# A nanobody against an acidic helical surface

A surface rich in carboxylates poses a chemical problem: its charges are well solvated, and a partner that covers them must make up for the water it displaces. The site on this Fe-S metabolism associated domain-containing protein is such a surface, with aspartates and glutamates set among hydrophobic side chains on helices and nearby loops. All structures and binding outcomes here come from computed assessments of the interface, and none has been checked by experiment.

Target sequence: MISEALQDIIQELAEIEDRMERFEFIFDLADDVPELPLEAWSDDNRVKGCQSQAHLEVSLENNRVLLRGGADARLVQGLMGLLALGMHDQPLAVARAMTVDHIKEAGVLNSLTPSRSNGVRTMFDMITQRLEAMSDGE

Starting nanobody: EVQLVESGGGLVQAGGSLRLSCAASGSNSRRLLQRWYRQAPGKQRELVASILKFSHTNYVDSVKGRFTISRDNAENTLYLQMNSLKPEDTAVYYCWDLIVRNYYVKYWGQGTQVTVSS

Structure prediction before any mutation:
């Protein structure tokens, strides 16, 4: 089961008809992902295949997923915030339950350009791959 | 650590108005989503209205055009203005809050009774 916060937010986002109103909420989510400060940006934490410069760190402490994110665009930072609702400070099983379909259900992908939608997918794929590597090292 | 306290309930005649308030104590946290729910005797608790951050609102169909959800940022208070009240609006009304502190936490108020007489 995905996080309760993400479930509640998806329900509300799906009800927004106005594209600009949906973007305003996404911009506000930028404050809901722990910031990865500029001095910590590296090639290792760069999201590959993303048109924007985006950096993500993923770690696992006591079976809870921790995310930090930084990007050169506020919209991208906000999209990281949406991912954080589902994954940050969640048990590994809860974080891994999130799929791209949840992002679609929120109406987010349909509001974005193809390149921005692809950026969301690459960020999601990076996090998923990192989490799989961590769980395989049991 | 956060308490939600509803007020403004009471007895009112059909066609009347009430304004419910929900004050949050001890909070310096970001609020993502706030809602009003109600529970009538013998029925399940149902969503009445929601406000996402400070701008996007939703309402159950039976209250659209009659109820308005709003928030006062300076007072850290959630409101429900209820106009053109009907007997079927009789219920205990609860505020609900999704708050960010170190992580997302949901809070419920204790409830306030609204009774609408015909």
């Amino acid at each position: 089961m995905i996080s309760e916060a993400l479930q509640d937010i998806i329900q509300e986002l799906a009800e927004i008809e106005d594209r600009m109103e949906r973007f305003e909420f996404i911009f506000d989510l930028a404050d809901d992902v722990p910031e990865l400060p500029l001095e910590a940006w590296s090639d290792d934490n760069r999201v590959k295949g993303c048109q924007s410069q985006a950096h993500l760190e993923v770690s696992l402490e006591n079976n809870r997923v921790l995310l930090r994110g930084g990007a050169d665009a506020r919209l991208v930072q906000g999209l990281m915030g949406l991912l954080a609702l589902g994954m940050h400070d969640q048990p590994l099983a809860v974080a891994r339950a999130m799929t791209v379909d949840h992002i679609k259900e929120a109406g987010v992908l349909n509001s974005l350009t193809p390149s921005r939608s692809n950026g969301v997918r690459t960020m999601f794929d990076m996090i998923t791959q990192r989490l799989e590597a961590m769980s395989d090292g049991e | 650590e956060v308490q939600l306290v509803e007020s403004g309930g009471g007895l009112v005649q059909a066609g009347g108005s009430l304004r419910l308030s929900c004050a949050a104590s001890g909070s310096n946290s970001r609020r993502l989503l706030q809602r009003w729910y109600r529970q009538a005797p013998g029925k399940q608790r149902e969503l009445v209205a929601s406000i996402l951050k400070f701008s996007h609102t939703n309402y159950v169909d039976s209250v659209k055009g009659r109820f308005t959800i709003s928030r006062d940022n300076a007072e850290n208070t959630l409101y429900l203005q209820m106009n053109s009240l009907k007997p079927e609006d009789t219920a205990v009304y609860y505020c609900w809050d999704l708050i960010v502190r170190n992580y997302y936490v949901k809070y419920w108020g204790q409830g306030t009774q609204v009774t609408v007489s015909s």

Numbering runs sequentially along each chain, without an antibody scheme. Each design is made from, and compared with, the best so far, called the working design.

## The acidic helix and its flanks

R30K/L32F/N58D sharply reduces predicted binding. In the starting nanobody, R30 of CDR1 forms salt bridges with target D31 and D32, L32 grazes a hydrophobic patch, and N58 of CDR2 hydrogen-bonds to target E12. The variant cannot be placed reliably. An aspartate facing E12 is a plausible source of repulsion, but the effects of the swaps cannot be separated.

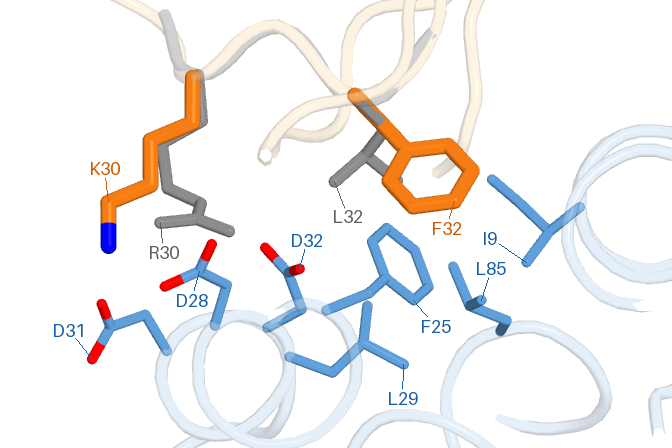
L32F and R30K are laid onto the earlier pose, with old side chains gray, new ones orange, and target residues, including F25, D28, D31 and D32, blue. Throughout, dashed lines are the polar contacts of just the one model drawn; only those that persist from model to model count as bonds in the text.

With R35F, the nanobody is far less likely to bind, by the model. R35 of CDR1 lies against target D8 and pairs its charge with both D8 and E12. Phenylalanine offers these carboxylates neither charge nor a hydrogen-bond donor, which probably explains why no convincing complex emerges.

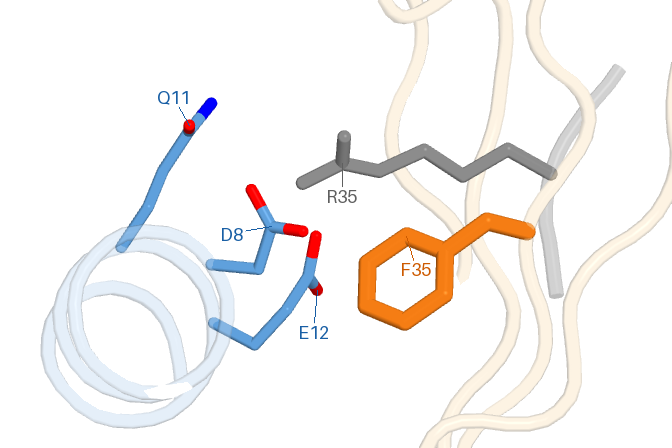
R35F is shown beside target D8, Q11 and E12.

K106G reduces predicted binding. The CDR3 lysine rests on target E4 and forms a salt bridge with it, whereas the glycine variant has no dependable pose. The starting interface may have too little support elsewhere to spare this ion pair.

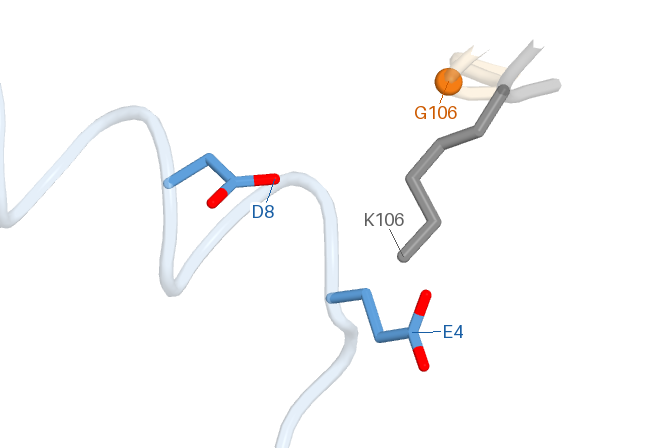
K106G appears with target E4 and D8.

For L33I/R35E/L52F, predicted binding is greatly reduced. Binder L33 normally sits against target D8, I9 and E12, and L52 of CDR2 against target E12 and F25. The new arrangement is uncertain. Putting a glutamate where R35 pairs with acids should be costly, although reshaping either leucine may also contribute.

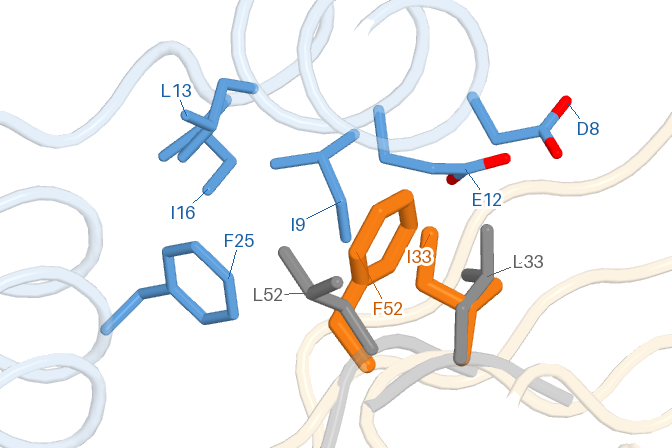
L52F and L33I are overlaid on the earlier pose near target D8, I9, E12 and F25.

## Aromatic positions in CDR3 and CDR2

Y104N leaves predicted binding essentially unchanged. The CDR3 tyrosine covers target A5 and L85, while the smaller asparagine only brushes target Q90. Elsewhere, binder R30 and K53 gain salt bridges to target D28, and binder L32 meets target F25, perhaps offsetting the lost packing. The starting sequence remains the working design.

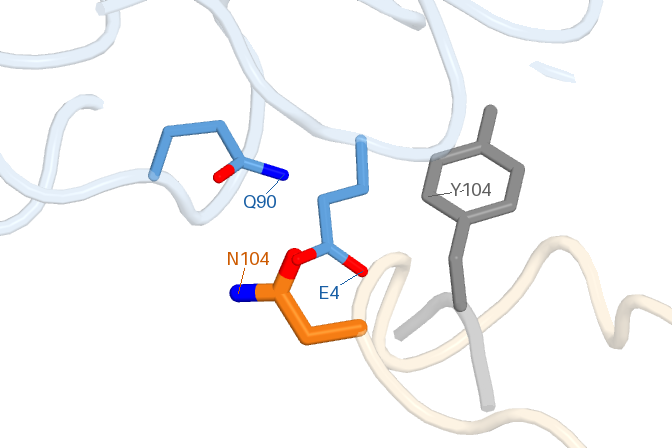
Y104N is shown near target E4 and Q90, with the old binder laid onto the new pose.

F54T makes the nanobody far more likely to bind, by the model. The CDR2 phenylalanine has no lasting contact with the target, but threonine settles against target E24 and F25. Binder K53 gains a salt bridge to target D28, while binder H56 loses its packing against target E21. The compact side chain seems to fit where the ring cannot. F54T enters the working design.

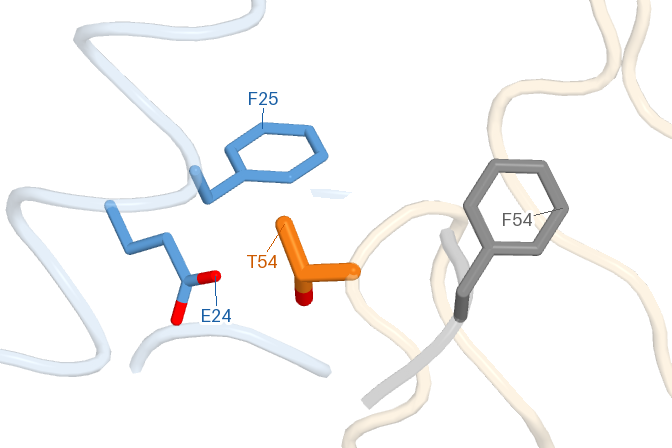
F54T is drawn with target E24 and F25.

## Around target E12 and D28

Predicted binding falls steeply with L32W/S50R/Y103H. Before the swaps, binder L32 lightly touches the patch around target I9, F25, L29 and L85, S50 of CDR2 hydrogen-bonds to target E12, and Y103 of CDR3 leans on target D89. No reliable pose results. Arginine complements E12 in charge, but it or the tryptophan may be too large for the space.

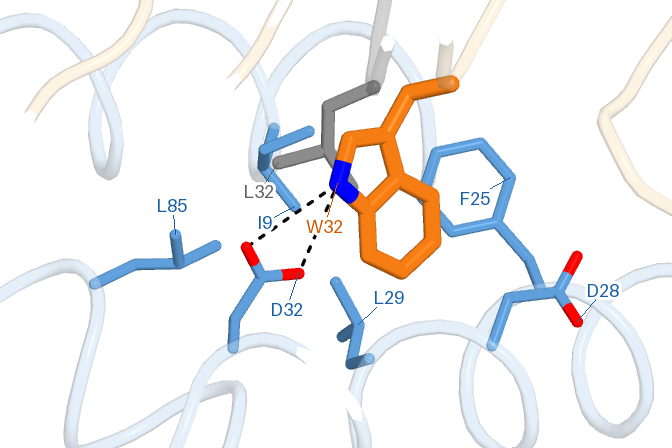
L32W is shown among target I9, F25, D28, L29, D32 and L85.

K53S/N58R improves predicted binding. In CDR2, K53 gives up its packing on target F25 and D28 and its salt bridges to target D28 and D32; serine hydrogen-bonds to D28 instead. R58 turns the asparagine's hydrogen bond with target E12 into a salt bridge and still lies along target E15. Target D28 also gains a backbone hydrogen bond with binder R30 and contact with T54. The placement of positive charge may thus matter more than its amount, though neither swap is tested alone. Both are carried forward.

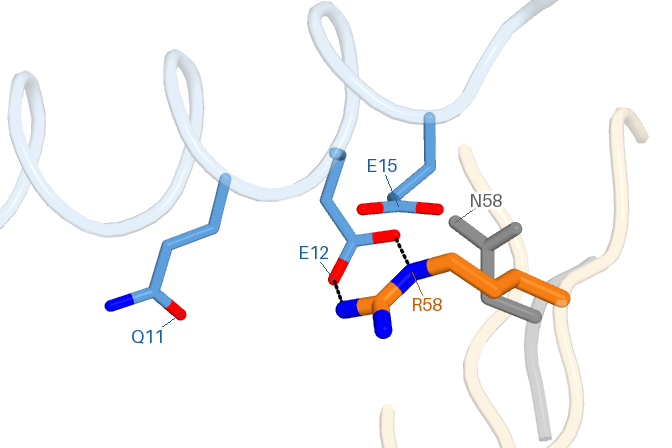
N58R appears beside target Q11, E12 and E15.

## The rim of the interface

After S55G/N102G, predicted binding is about the same. Position 55 in CDR2 makes no persistent contact as either residue. In CDR3, N102 only skims target D89, whereas G102 hydrogen-bonds through its backbone to target H88. That bond brings no evident net benefit, and neither swap is kept.

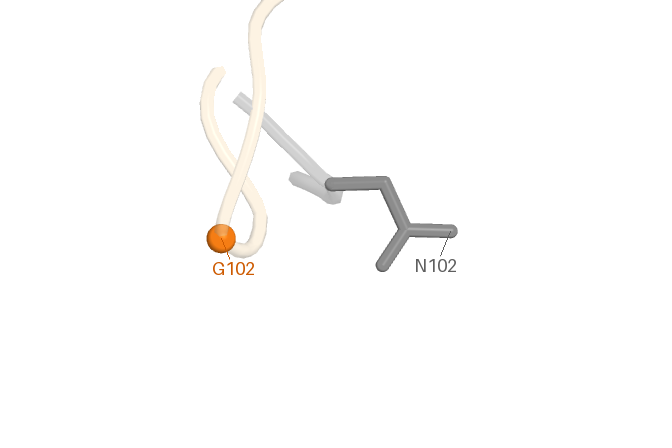
N102G is shown with the old binder laid onto the new pose and no target residue near enough to draw.

K106G, now made in the working design carrying K53S/F54T/N58R, leaves predicted binding practically unchanged. The lysine here forms salt bridges with target E4 and D8, and glycine replaces neither. Since the same swap harms the starting nanobody, the remodelled CDR2 probably makes this contact dispensable.

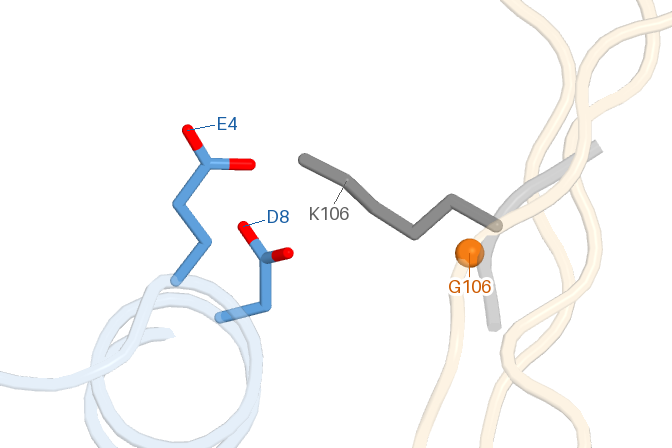
K106G is drawn next to target E4 and D8.

## The hydrophobic patch around target F25

The L52Y design is much less likely to bind, by the model. Leucine lies against target E12 and F25; tyrosine instead contacts target I9, F25 and D28 and hydrogen-bonds to the F25 backbone. Meanwhile binder R30 loses its salt bridge to target D28, binder L32 leaves F25, and T54 leaves target E24. The larger ring appears to win its contacts at its neighbours' expense.

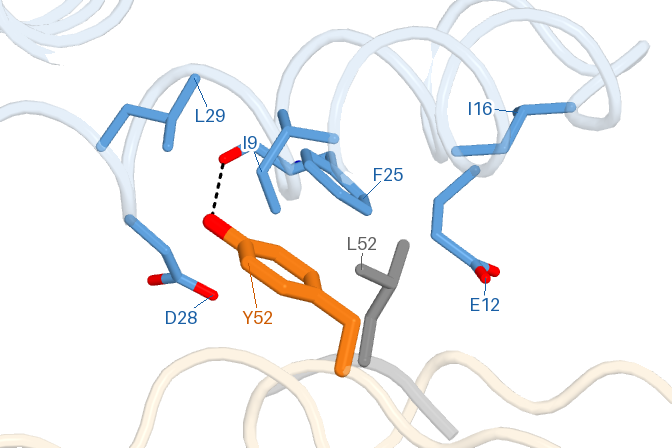
L52Y is shown among target I9, E12, F25 and D28.

With L32T/Y103F, predicted binding is reduced. Binder L32 now reaches target I9, F25, L29 and L85, of which the shorter, more polar threonine retains only F25. Without the hydroxyl, binder residue 103 scarcely meets target D89. Binder R30 trades its salt bridge to target D28 for simple packing, and T54 loses contact with that aspartate. These losses apparently outweigh new contacts from binder V100 to target L85 and from Y104 to the backbone of target A84.

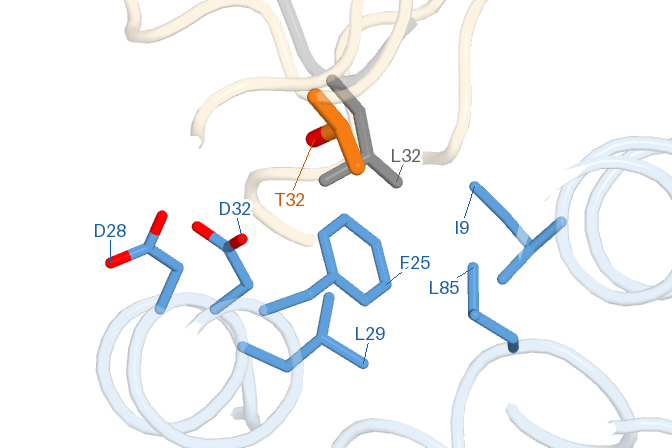
L32T appears with target I9, F25, L29 and L85.

## CDR3 and the region around target H88

The model finds R31V/Y103S/K106G more likely to bind. Position 31 in CDR1 has no stable contact before or after, S103 keeps the tyrosine's contact with target D89, and G106 drops the salt bridges to target E4 and D8. The gains lie elsewhere: binder R30 packs against target D32, while Y104 hydrogen-bonds to that residue's backbone and touches target A84. The loops may be settling differently, but the contacts do not reveal which swap is responsible. All three join the working design.

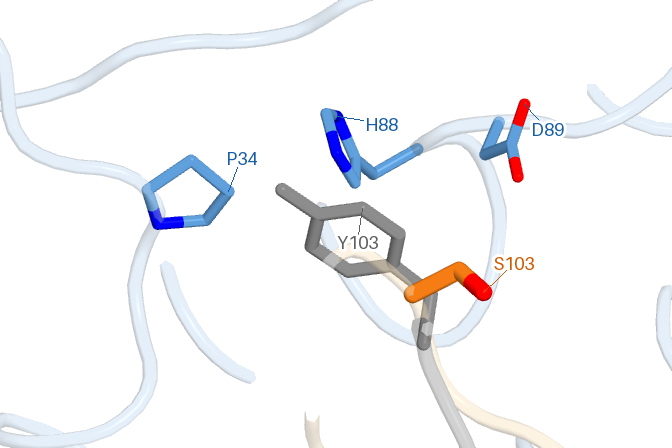
Y103S is drawn with target P34, H88 and D89.

Y104L lowers predicted binding. The tyrosine now spans target A84, L85 and H88 and bonds to the backbone of target D32. Leucine touches target A5 and L85 but has no side-chain donor. Also lost are the hydrogen bonds from binder R35 to the target D8 backbone and from the N102 backbone to H88, along with binder V100's contact with D32. Given the earlier tolerance of Y104N, the tyrosine seems to matter more in its present setting.

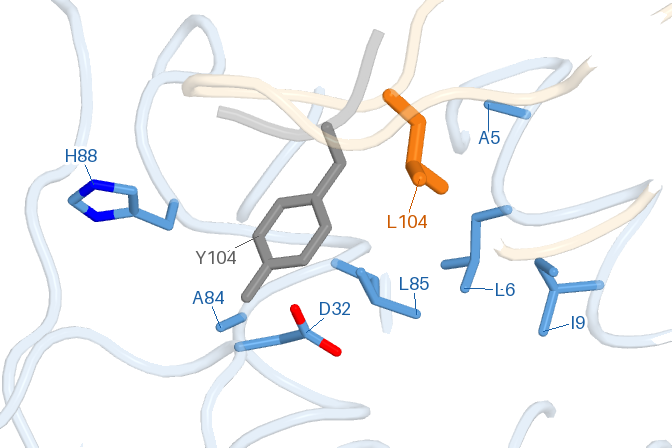
Y104L is shown near target A5, D32, A84, L85 and H88.

## The leucines around target I9

L33R/S50A/S103A is far less likely to bind, by the model. The swaps replace the leucine lying on target D8, I9 and E12, remove the hydroxyl bonded to E12, and trim the residue beside target D89. The model finds no trustworthy placement. Crowding by arginine and the loss of a partner for E12 are both reasonable explanations.

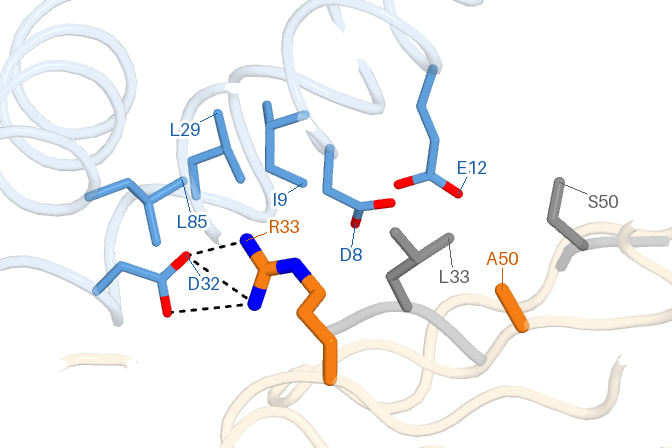
L33R and S50A appear with target residues including D8, I9 and E12.

L32Q/L98F strongly reduces predicted binding. Binder residue 32 exchanges nonpolar contact with target L29 for a hydrogen bond to target D32. In CDR3, F98 keeps the leucine's contacts with target A5 and I9 and adds target L85. However, binder R30 and T54 lose their packing on target D32 and D28, respectively, and N102 loses its backbone bond to target H88. An amide beside the hydrophobic patch, a bulkier ring, or both may unsettle the surrounding loops.

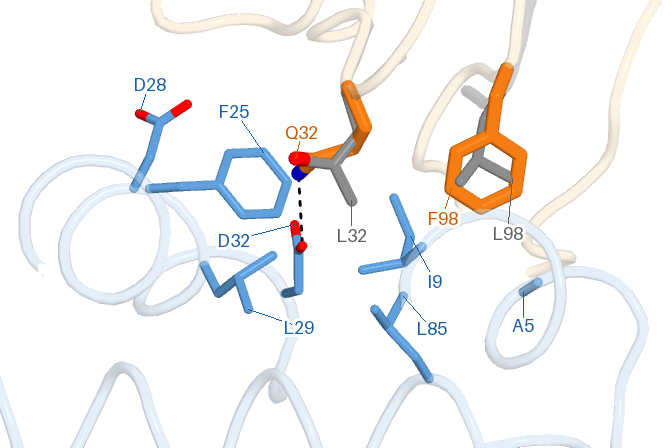
L32Q and L98F are shown among target A5, I9, L29, D32 and L85.

## The interface as a whole

The best design overall carries R31V/K53S/F54T/N58R/Y103S/K106G. Its interface is confidently modelled, and its predicted binding is greatly improved over the start.

Final sequence: EVQLVESGGGLVQAGGSLRLSCAASGSNSRVLLQRWYRQAPGKQRELVASILSTSHTRYVDSVKGRFTISRDNAENTLYLQMNSLKPEDTAVYYCWDLIVRNSYVGYWGQGTQVTVSS

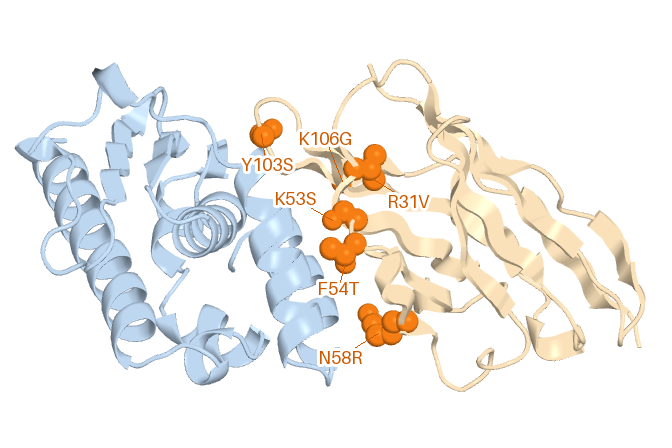
The final complex has the target in pale blue, the binder in pale orange, and side chains that differ from the start as orange spheres.

The predictions favor well-placed partners for the target's acids: binder R35 for D8 and E12, R58 and the small S50 hydroxyl for E12, and R30 and S53 for D28. Between these polar contacts they favor leucines at binder positions 32, 33, 52 and 98, covering target A5, I9, F25 and L29. Threonine at 54, against target E24 and F25, gives the clearest gain from a single swap, and tyrosine suits 104 once it reaches the target D32 backbone. Binder K106 becomes optional after CDR2 is remodelled.

The predictions disfavor removing the charge at binder position 35 and putting an aromatic ring at 52. Designs with bulkier or more polar replacements for the other leucines, or without S50, also fare poorly, though that evidence comes from combined swaps. Even on this acidic surface, a new positive charge or hydrogen bond appears useful only where it fits without displacing its neighbours.